Student: The target is a tyrosinase C-terminal domain-containing protein from Agaricomycetes: MTEFIDWTVRIRINKYELDGSFSVLVFLGDIPDDPAEWRSSPNYVGAHRAFVSGGYGDHRGDPDAITEGFVHLNSTIAAKSGLSSFDPKEVVPYLKRELGWRIQKANRSPVDAGDVPSLQIVVIATPMRMNEGEPFPEPCGDPKHHHEITSGRAGGYLE

The starting minibinder is: DEEEEKLQYLVALSEMAQAKEEYEEVLKSGIKDGTLTFTYKYKKDGKDVTETKTLPLNKENLNQ

Modelled complex:
Amino acid sequence: MTEFIDWTVRIRINKYELDGSFSVLVFLGDIPDDPAEWRSSPNYVGAHRAFVSGGYGDHRGDPDAITEGFVHLNSTIAAKSGLSSFDPKEVVPYLKRELGWRIQKANRSPVDAGDVPSLQIVVIATPMRMNEGEPFPEPCGDPKHHHEITSGRAGGYLE
Amino acid sequence: DEEEEKLQYLVALSEMAQAKEEYEEVLKSGIKDGTLTFTYKYKKDGKDVTETKTLPLNKENLNQ
């Protein structure tokens, strides 16, 4: 039996807010100034993509307008942080320093997170267990939200 | 060293959990035929280990 913590970023955003398809890109570490270099950066972790079909209209009241995605952090934390564990005492300070995000339209143009009021990025720590003989790890406790990591930042947690 | 080896194993387990989530999302999309194959690598007792898991794509997995 092996226990660990699975660190994820949960991204929620109104998919109609940017007049077309877009991505929310997640990074650990410095982010290049040039958007053309974002997806090739060694600090790029992953993205949440919002696909918007060609139908246009006012969708602000649409209950399906909010999309949700998850970006898993553990592989990149292990590769880049120098930390020896996934313990919150080590991971939370690291993520406060290094977690960042950018928004990029399908045409690769950037959008300032401060111009996207629906964007909500939250870090979640999920306790996990791998039992011998089981095919996959399973959650073994309630996810813990670490709102302190993104609070006060454009696109971060809002109370 | 032993701490790095354990961390790499935990990374492999994290990737397995992520792969299961992706598999479940594929099942919800209604795709009916084929398989998904997941491969992950880690070190155990100083040796490289490669594990592969293969899951069928069918509607019956949605009821698990």
């Amino acid at each position: 039996m092996t226990e660990f913590i699975d660190w994820t970023v949960r991204i929620r955003i109104n998919k109609y807010e940017l007049d077309g398809s877009f991505s929310v890109l997640v990074f650990l570490g410095d982010i290049p100034d040039d958007p053309a270099e974002w997806r090739s950066s060694p600090n790029y972790v992953g993205a949440h993509r919002a696909f918007v079909s060609g139908g246009y209209g006012d969708h602000r009241g649409d209950p399906d307008a909010i999309t949700e995605g998850f970006v898993h952090l553990n592989s990149t934390i292990a590769a880049k942080s120098g930390l020896s564990s996934f313990d919150p005492k080590e991971v939370v300070p690291y993520l406060k320093r290094e977690l960042g995000w950018r928004i990029q339209k399908a045409n690769r143009s950037p959008v300032d997170a401060g111009d996207v009021p629906s964007l909500q990025i939250v870090v979640i720590a999920t306790p996990m267990r791998m039992n011998e003989g089981e095919p996959f790890p399973e959650p073994c406790g309630d996810p813990k939200h670490h709102h302190e990591i993104t609070s006060g930042r454009a696109g971060g947690y809002l109370e | 060293d032993e701490e790095e080896e354990k961390l790499q194993y935990l990374v492999a387990l994290s990737e397995m959990a992520q792969a299961k989530e992706e598999y479940e999302e594929v099942l919800k999309s209604g795709i009916k035929d084929g398989t998904l194959t997941f491969t992950y690598k880690y070190k155990k007792d100083g040796k490289d280990v490669t594990e592969t898991k293969t899951l069928p794509l069918n509607k019956e997995n949605l009821n698990q």

Tutor: Every structure and outcome here is a computed prediction, with no lab measurement behind it.

Student: Is V11->I/L13->Q bad news for binding?

Tutor: Yes, predicted binding suffers badly. In the binder's helix, V11 rests on target S75 and F86, and L13 on target T2, F4, M130 and P137. The variant has no reliable placement. A polar glutamine may suit that largely greasy patch poorly, but this round cannot separate the mutations.

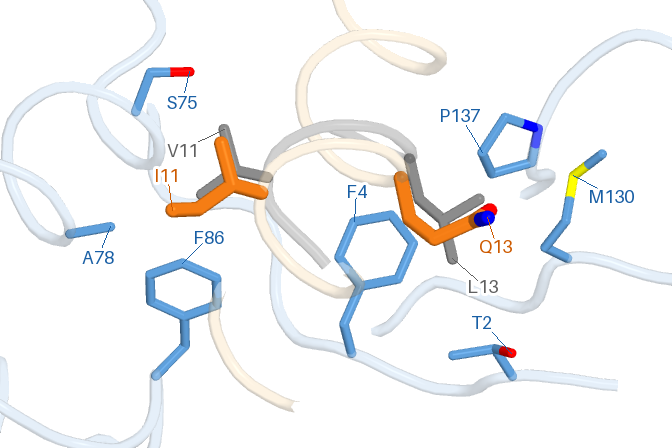
V11->I/L13->Q near target F4, F86 and M130, with old side chains gray, new ones orange and target residues blue. Only one of the repeated predictions is pictured each time, with dashes for its possible hydrogen bonds; the text counts only contacts that most of the models share.

Student: How does L10->P look?

Tutor: Unremarkable, with predicted binding about unchanged. The leucine lies against target F4 and F86, while proline keeps only F86. Proline usually strains a helix, though a new contact between binder Y23 and target F136 may help compensate. We keep leucine.

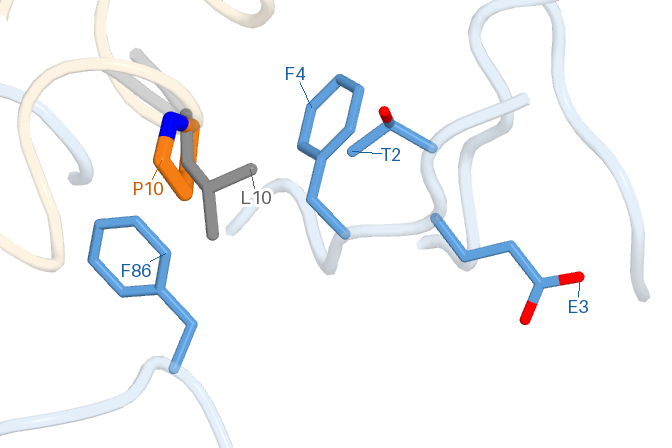
L10->P beside target F4 and F86.

Student: What does K53->L do?

Tutor: It strengthens predicted binding and enters the working design. On the binder's second strand, lysine touches target F136 and hydrogen-bonds to the backbone of P135. Leucine gives up that bond and nestles against both rings, which plausibly favor an uncharged neighbor.

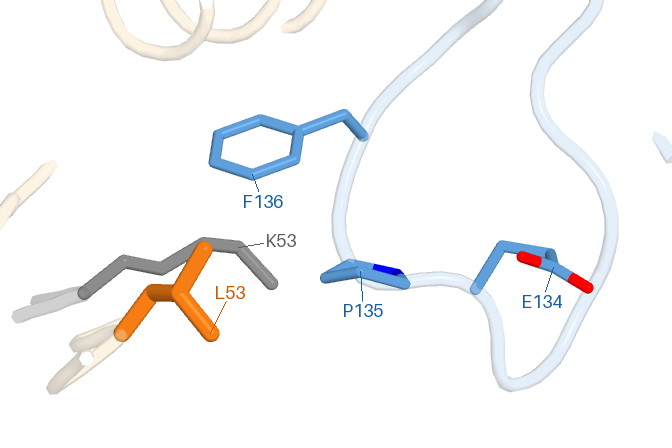
K53->L beside target P135 and F136.

Student: Is Y9->T predicted to be the better binder?

Tutor: No, it is predicted worse, so Y9 stays. The tyrosine reaches from the helix to target T2. Threonine, probably too short, makes no lasting contact.

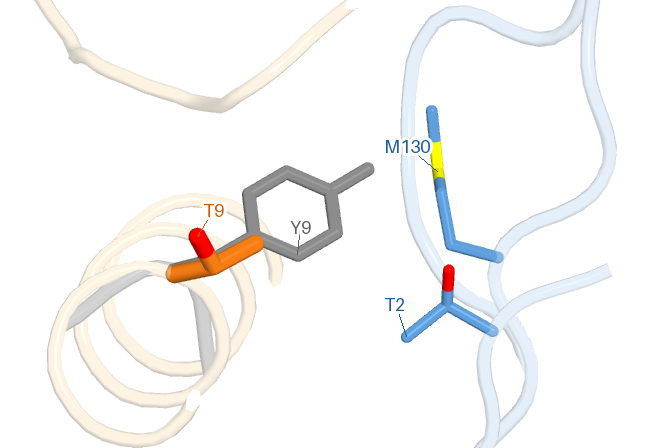
Y9->T near target T2 and M130.

Student: Does L7->F leave binding intact?

Tutor: Yes, essentially untouched in the prediction. Near the start of the helix, leucine sits against target A78, S84, S85 and F86. Phenylalanine also reaches target L83, so a ring seems to fit, but without a clear gain we keep L7.

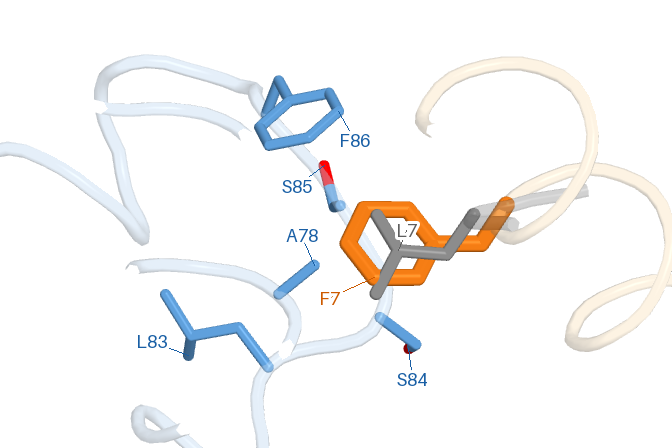
L7->F among target A78, L83 and F86.

Student: Should Y9->Q/L53->M go forward?

Tutor: No, it is expected to undermine binding. Methionine preserves leucine's contacts with target P135 and F136, while glutamine loses target T2. That echoes Y9->T and makes position 9 the likelier cause, though methionine could contribute.

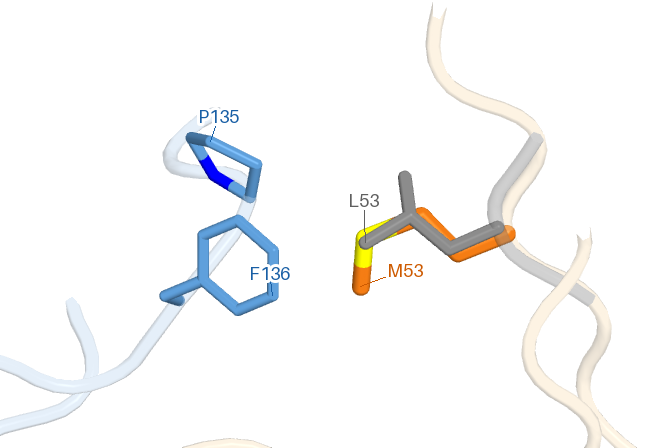
L53->M, one of the pair, beside target P135 and F136.

Student: Is A19->E bad news?

Tutor: Yes, predicted binding falls sharply, and we keep A19. This helix alanine only grazes target F136, yet with glutamate no convincing complex forms. A longer, charged side chain may disturb the fold or the fit, but the contacts don't settle which.

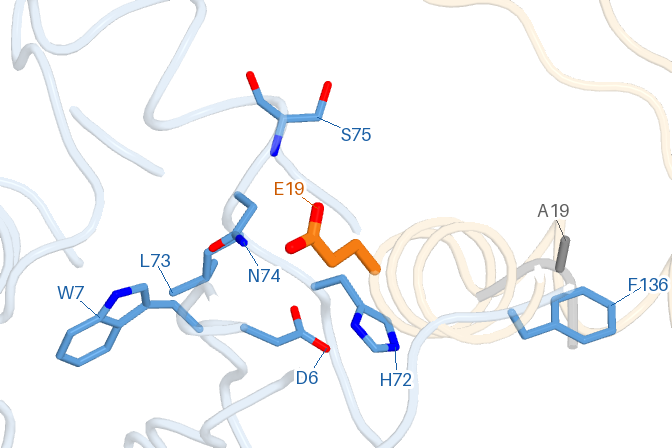
A19->E laid onto the earlier design's pose, with target D6, H72 and F136 among the residues drawn.

Student: How does L7->F/E22->Y look?

Tutor: Promising: predicted binding improves, and both join the working design. F7 again adds target L83. Since L7->F alone is neutral, Y22 seems to matter, alone or together with it. Neither glutamate nor tyrosine at this helix position steadily touches the target, so the contacts leave the gain unexplained.

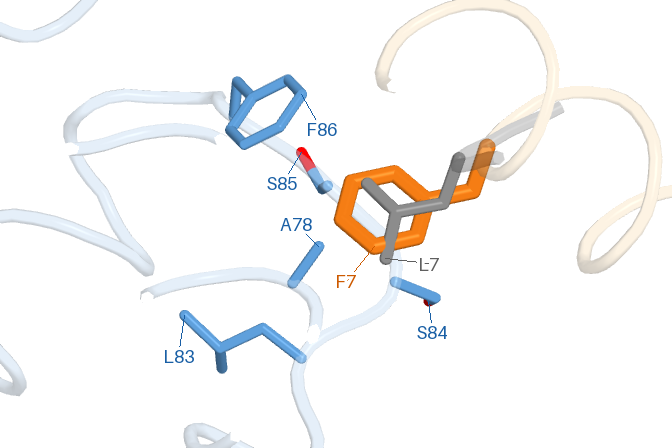
L7->F, one of the pair, against target A78, L83 and F86.

Student: What does L13->M/F38->R do?

Tutor: It greatly weakens predicted binding and is dropped. Methionine keeps target F4 and M130 but loses T2 and P137. On the binder's first strand, F38 leans on target F136, and arginine abandons that contact. Thinner nonpolar cover at either site could be responsible.

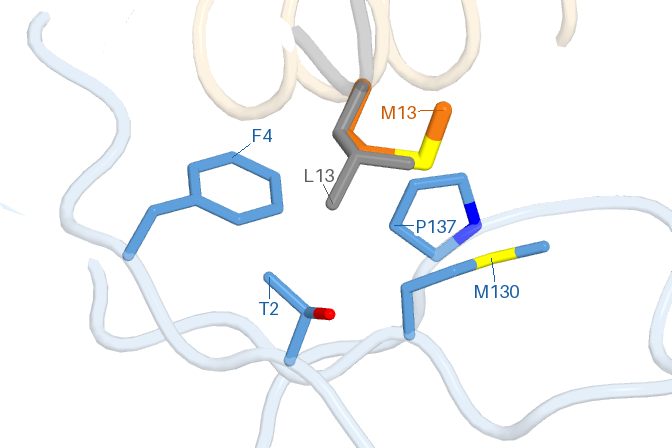
L13->M, one of the pair, near target F4, M130 and P137.

Student: Is F38->L/L55->Q predicted to bind better?

Tutor: No, worse, so both original residues stay. F38 and L55, on the binder's two strands, each touch target F136. Their replacements both lose it, with glutamine touching target P135 instead. Uncovering that aromatic ring is the likely cost.

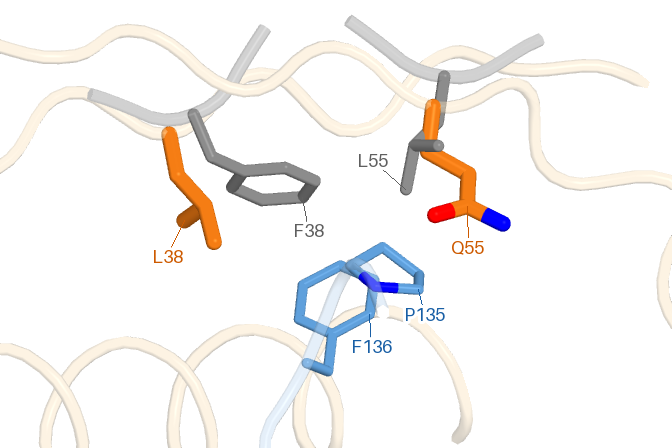
F38->L/L55->Q beside target P135 and F136.

Student: Does V11->I alone leave binding intact?

Tutor: Yes, predicted binding barely moves, and we keep valine. In the current design, either side chain meets target A78 and F86. This points to L13->Q as the trouble in the first round, although the background has since changed.

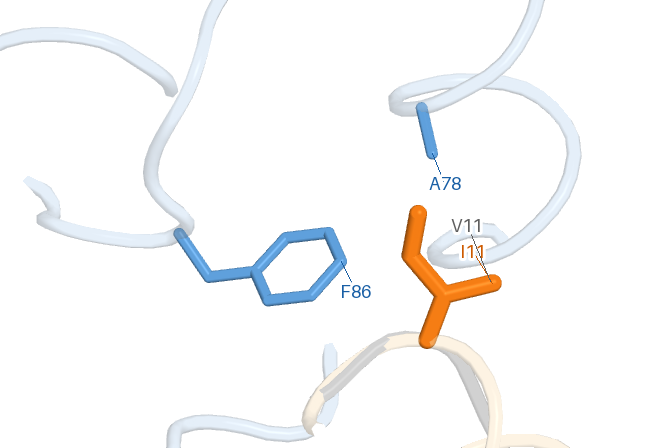
V11->I beside target A78 and F86.

Student: Should F7->R/L10->Q be carried forward?

Tutor: No, it is expected to undermine binding severely. Arginine trades the ring's broad contact, from target A78 to F86, for a hydrogen bond to the A78 backbone. Glutamine still meets target F4 and F86 and bonds to the backbone of target E3. These polar bonds apparently cannot replace nonpolar packing.

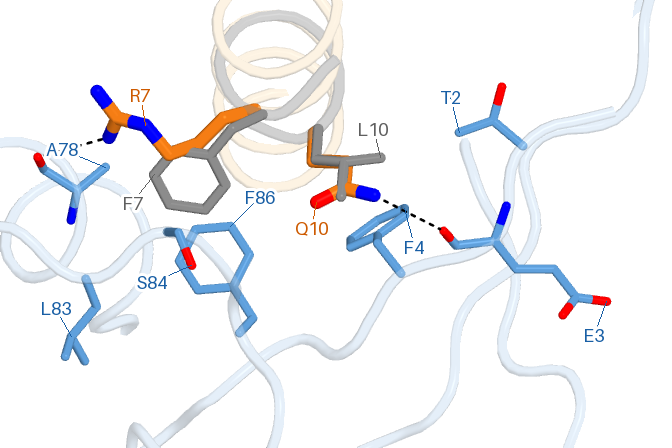
F7->R/L10->Q near target E3, F4, A78 and F86.

Student: Does L13->A/A17->E spell trouble?

Tutor: Yes, predicted binding suffers, and neither is kept. Alanine at 13 loses target T2 and P137. One helical turn along, A17 only brushes target M128 and P137. Glutamate rests against them but brings its negative charge near target D6. Lost packing, repulsion or both could explain the drop.

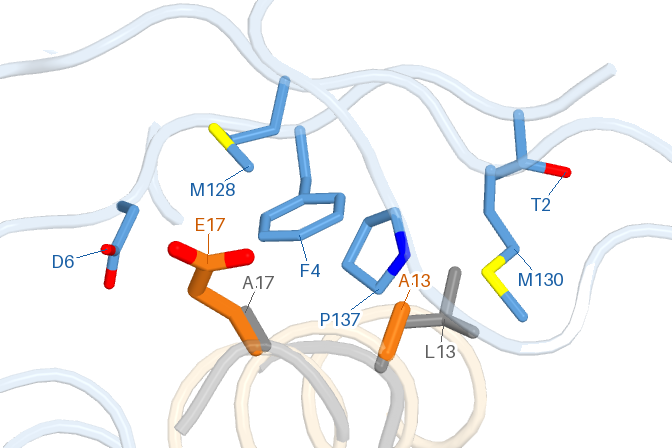
L13->A/A17->E near target D6, M128, M130 and P137.

Student: How does K20->N/Y23->D look?

Tutor: Very poor: predicted binding collapses, so we discard it. In the helix, K20 lies on target F136 and, in the starting design, forms a salt bridge with target E138. Y23 skims F136. The variant has no dependable pose, perhaps because short polar residues cover that ring badly and favor a helix less.

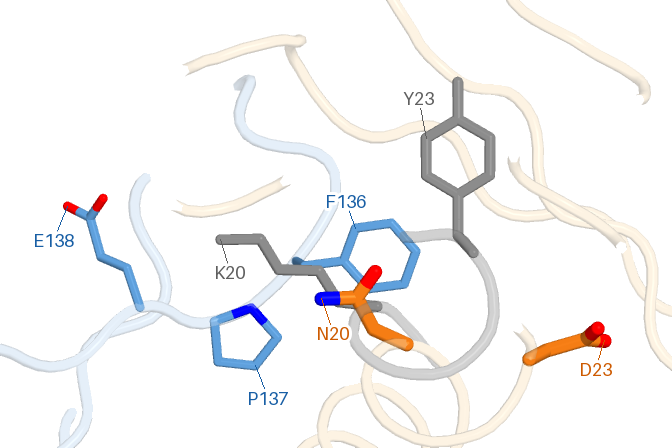
K20->N/Y23->D near target F136 and E138.

Student: What does A17->I do?

Tutor: It strengthens predicted binding and joins the working design. Where alanine hardly reaches target M128 and P137, isoleucine presses against both, plus target F4 and D6. It appears to fill spare room without setting a charge beside D6.

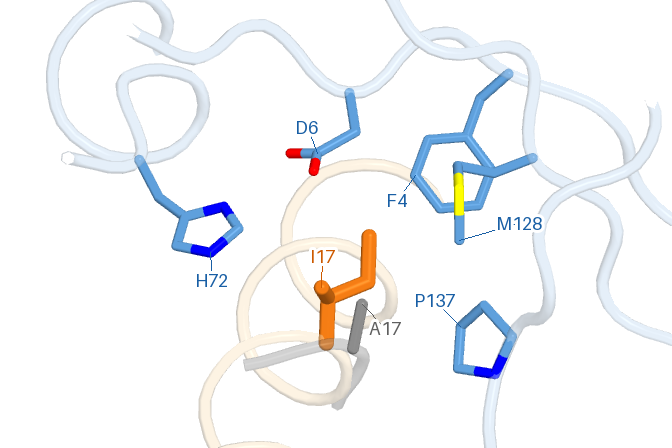
A17->I among target F4, D6, M128 and P137.

Student: Is L10->F predicted to be an improvement?

Tutor: No, it is comparable, and L10 stays. The ring keeps target F4 and F86 and adds T2 and E3, while binder L13 loses target T2. Contact seems mostly to be redistributed.

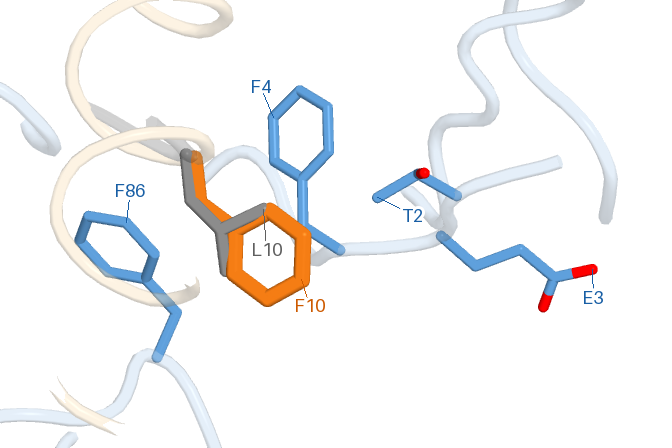
L10->F beside target T2, E3, F4 and F86.

Student: Does I17->Y leave binding intact?

Tutor: No, it impairs predicted binding, so I17 stays. Tyrosine gains target H72 and P139 but loses F4, and binder F38 slips off target F136. The ring is probably too bulky for the space isoleucine fills.

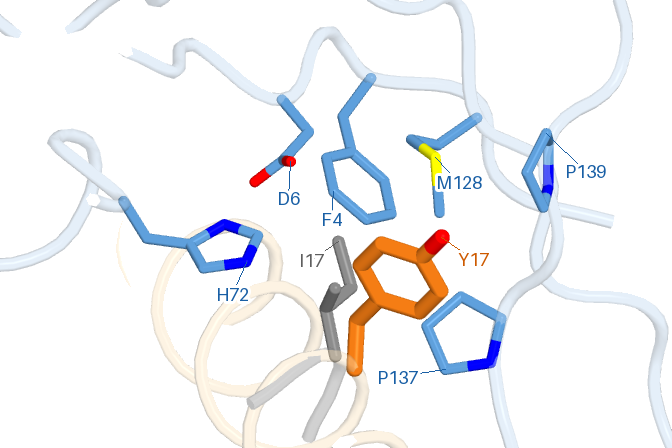
I17->Y near target F4, H72, M128 and P139.

Student: Should F7->W/L53->N go forward?

Tutor: Yes, it is expected to boost binding, and both are kept. Tryptophan spreads a larger ring over the same target residues, A78 and L83 through F86. Asparagine keeps target P135 but leaves F136, while binder Y23 settles onto F136 and binder L55 gains P135. Neither mutation is tested alone, so the credit cannot be assigned.

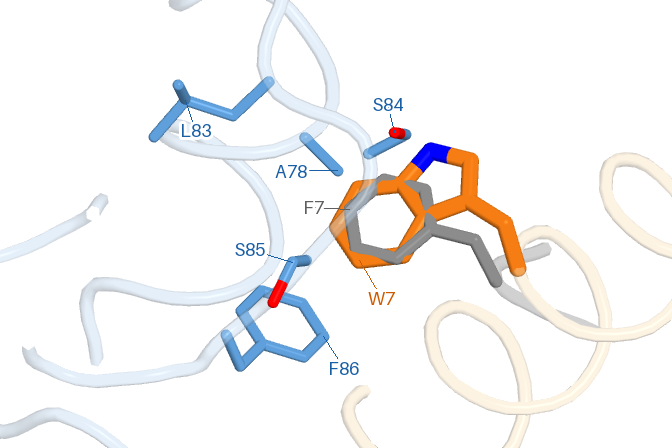
F7->W, one of the pair, against target A78, L83 and F86.

Student: Which design is best overall?

Tutor: That one, predicted to bind far better than the start, with a confidently modelled interface. It carries L7->W/A17->I/E22->Y/K53->N: DEEEEKWQYLVALSEMIQAKEYYEEVLKSGIKDGTLTFTYKYKKDGKDVTETNTLPLNKENLNQ

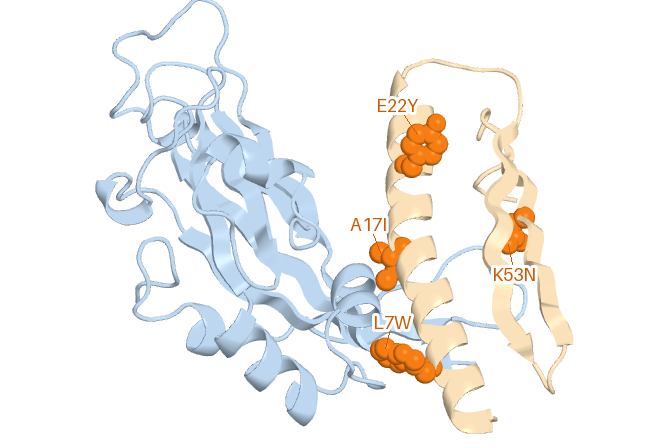
The final complex, with the target pale blue, the binder pale orange and side chains that differ from the start as orange spheres.

Student: So what does this target want from a binder?

Tutor: The predictions favor a largely nonpolar helix face. Binder position 7 takes leucine or an aromatic ring against target A78 and the L83 to F86 loop. Positions 10 and 11 tolerate some nonpolar substitutions. Tyrosine does best at 9, by target T2, and leucine at 13, by target F4 and M130. The clearest single gain in helix packing is isoleucine at 17, a medium-sized branched side chain against target M128 and P137. Alongside, binder S14 and E21 hydrogen-bond to target N74 and H72.

The predictions also favor surrounding target F136 with binder M16, K20, Y23, F38 and L55. Position 53, by target P135, is uncharged in each improved design but need not be greasy. Y22 accompanies a gain without steady contact.

They disfavor glutamate at 19, tyrosine at 17 and smaller polar residues at 9. From paired mutations, and so less certainly, they also warn against polar replacements at 7, 10 and 13, negative charge near target D6, and stripping the cover from target F136.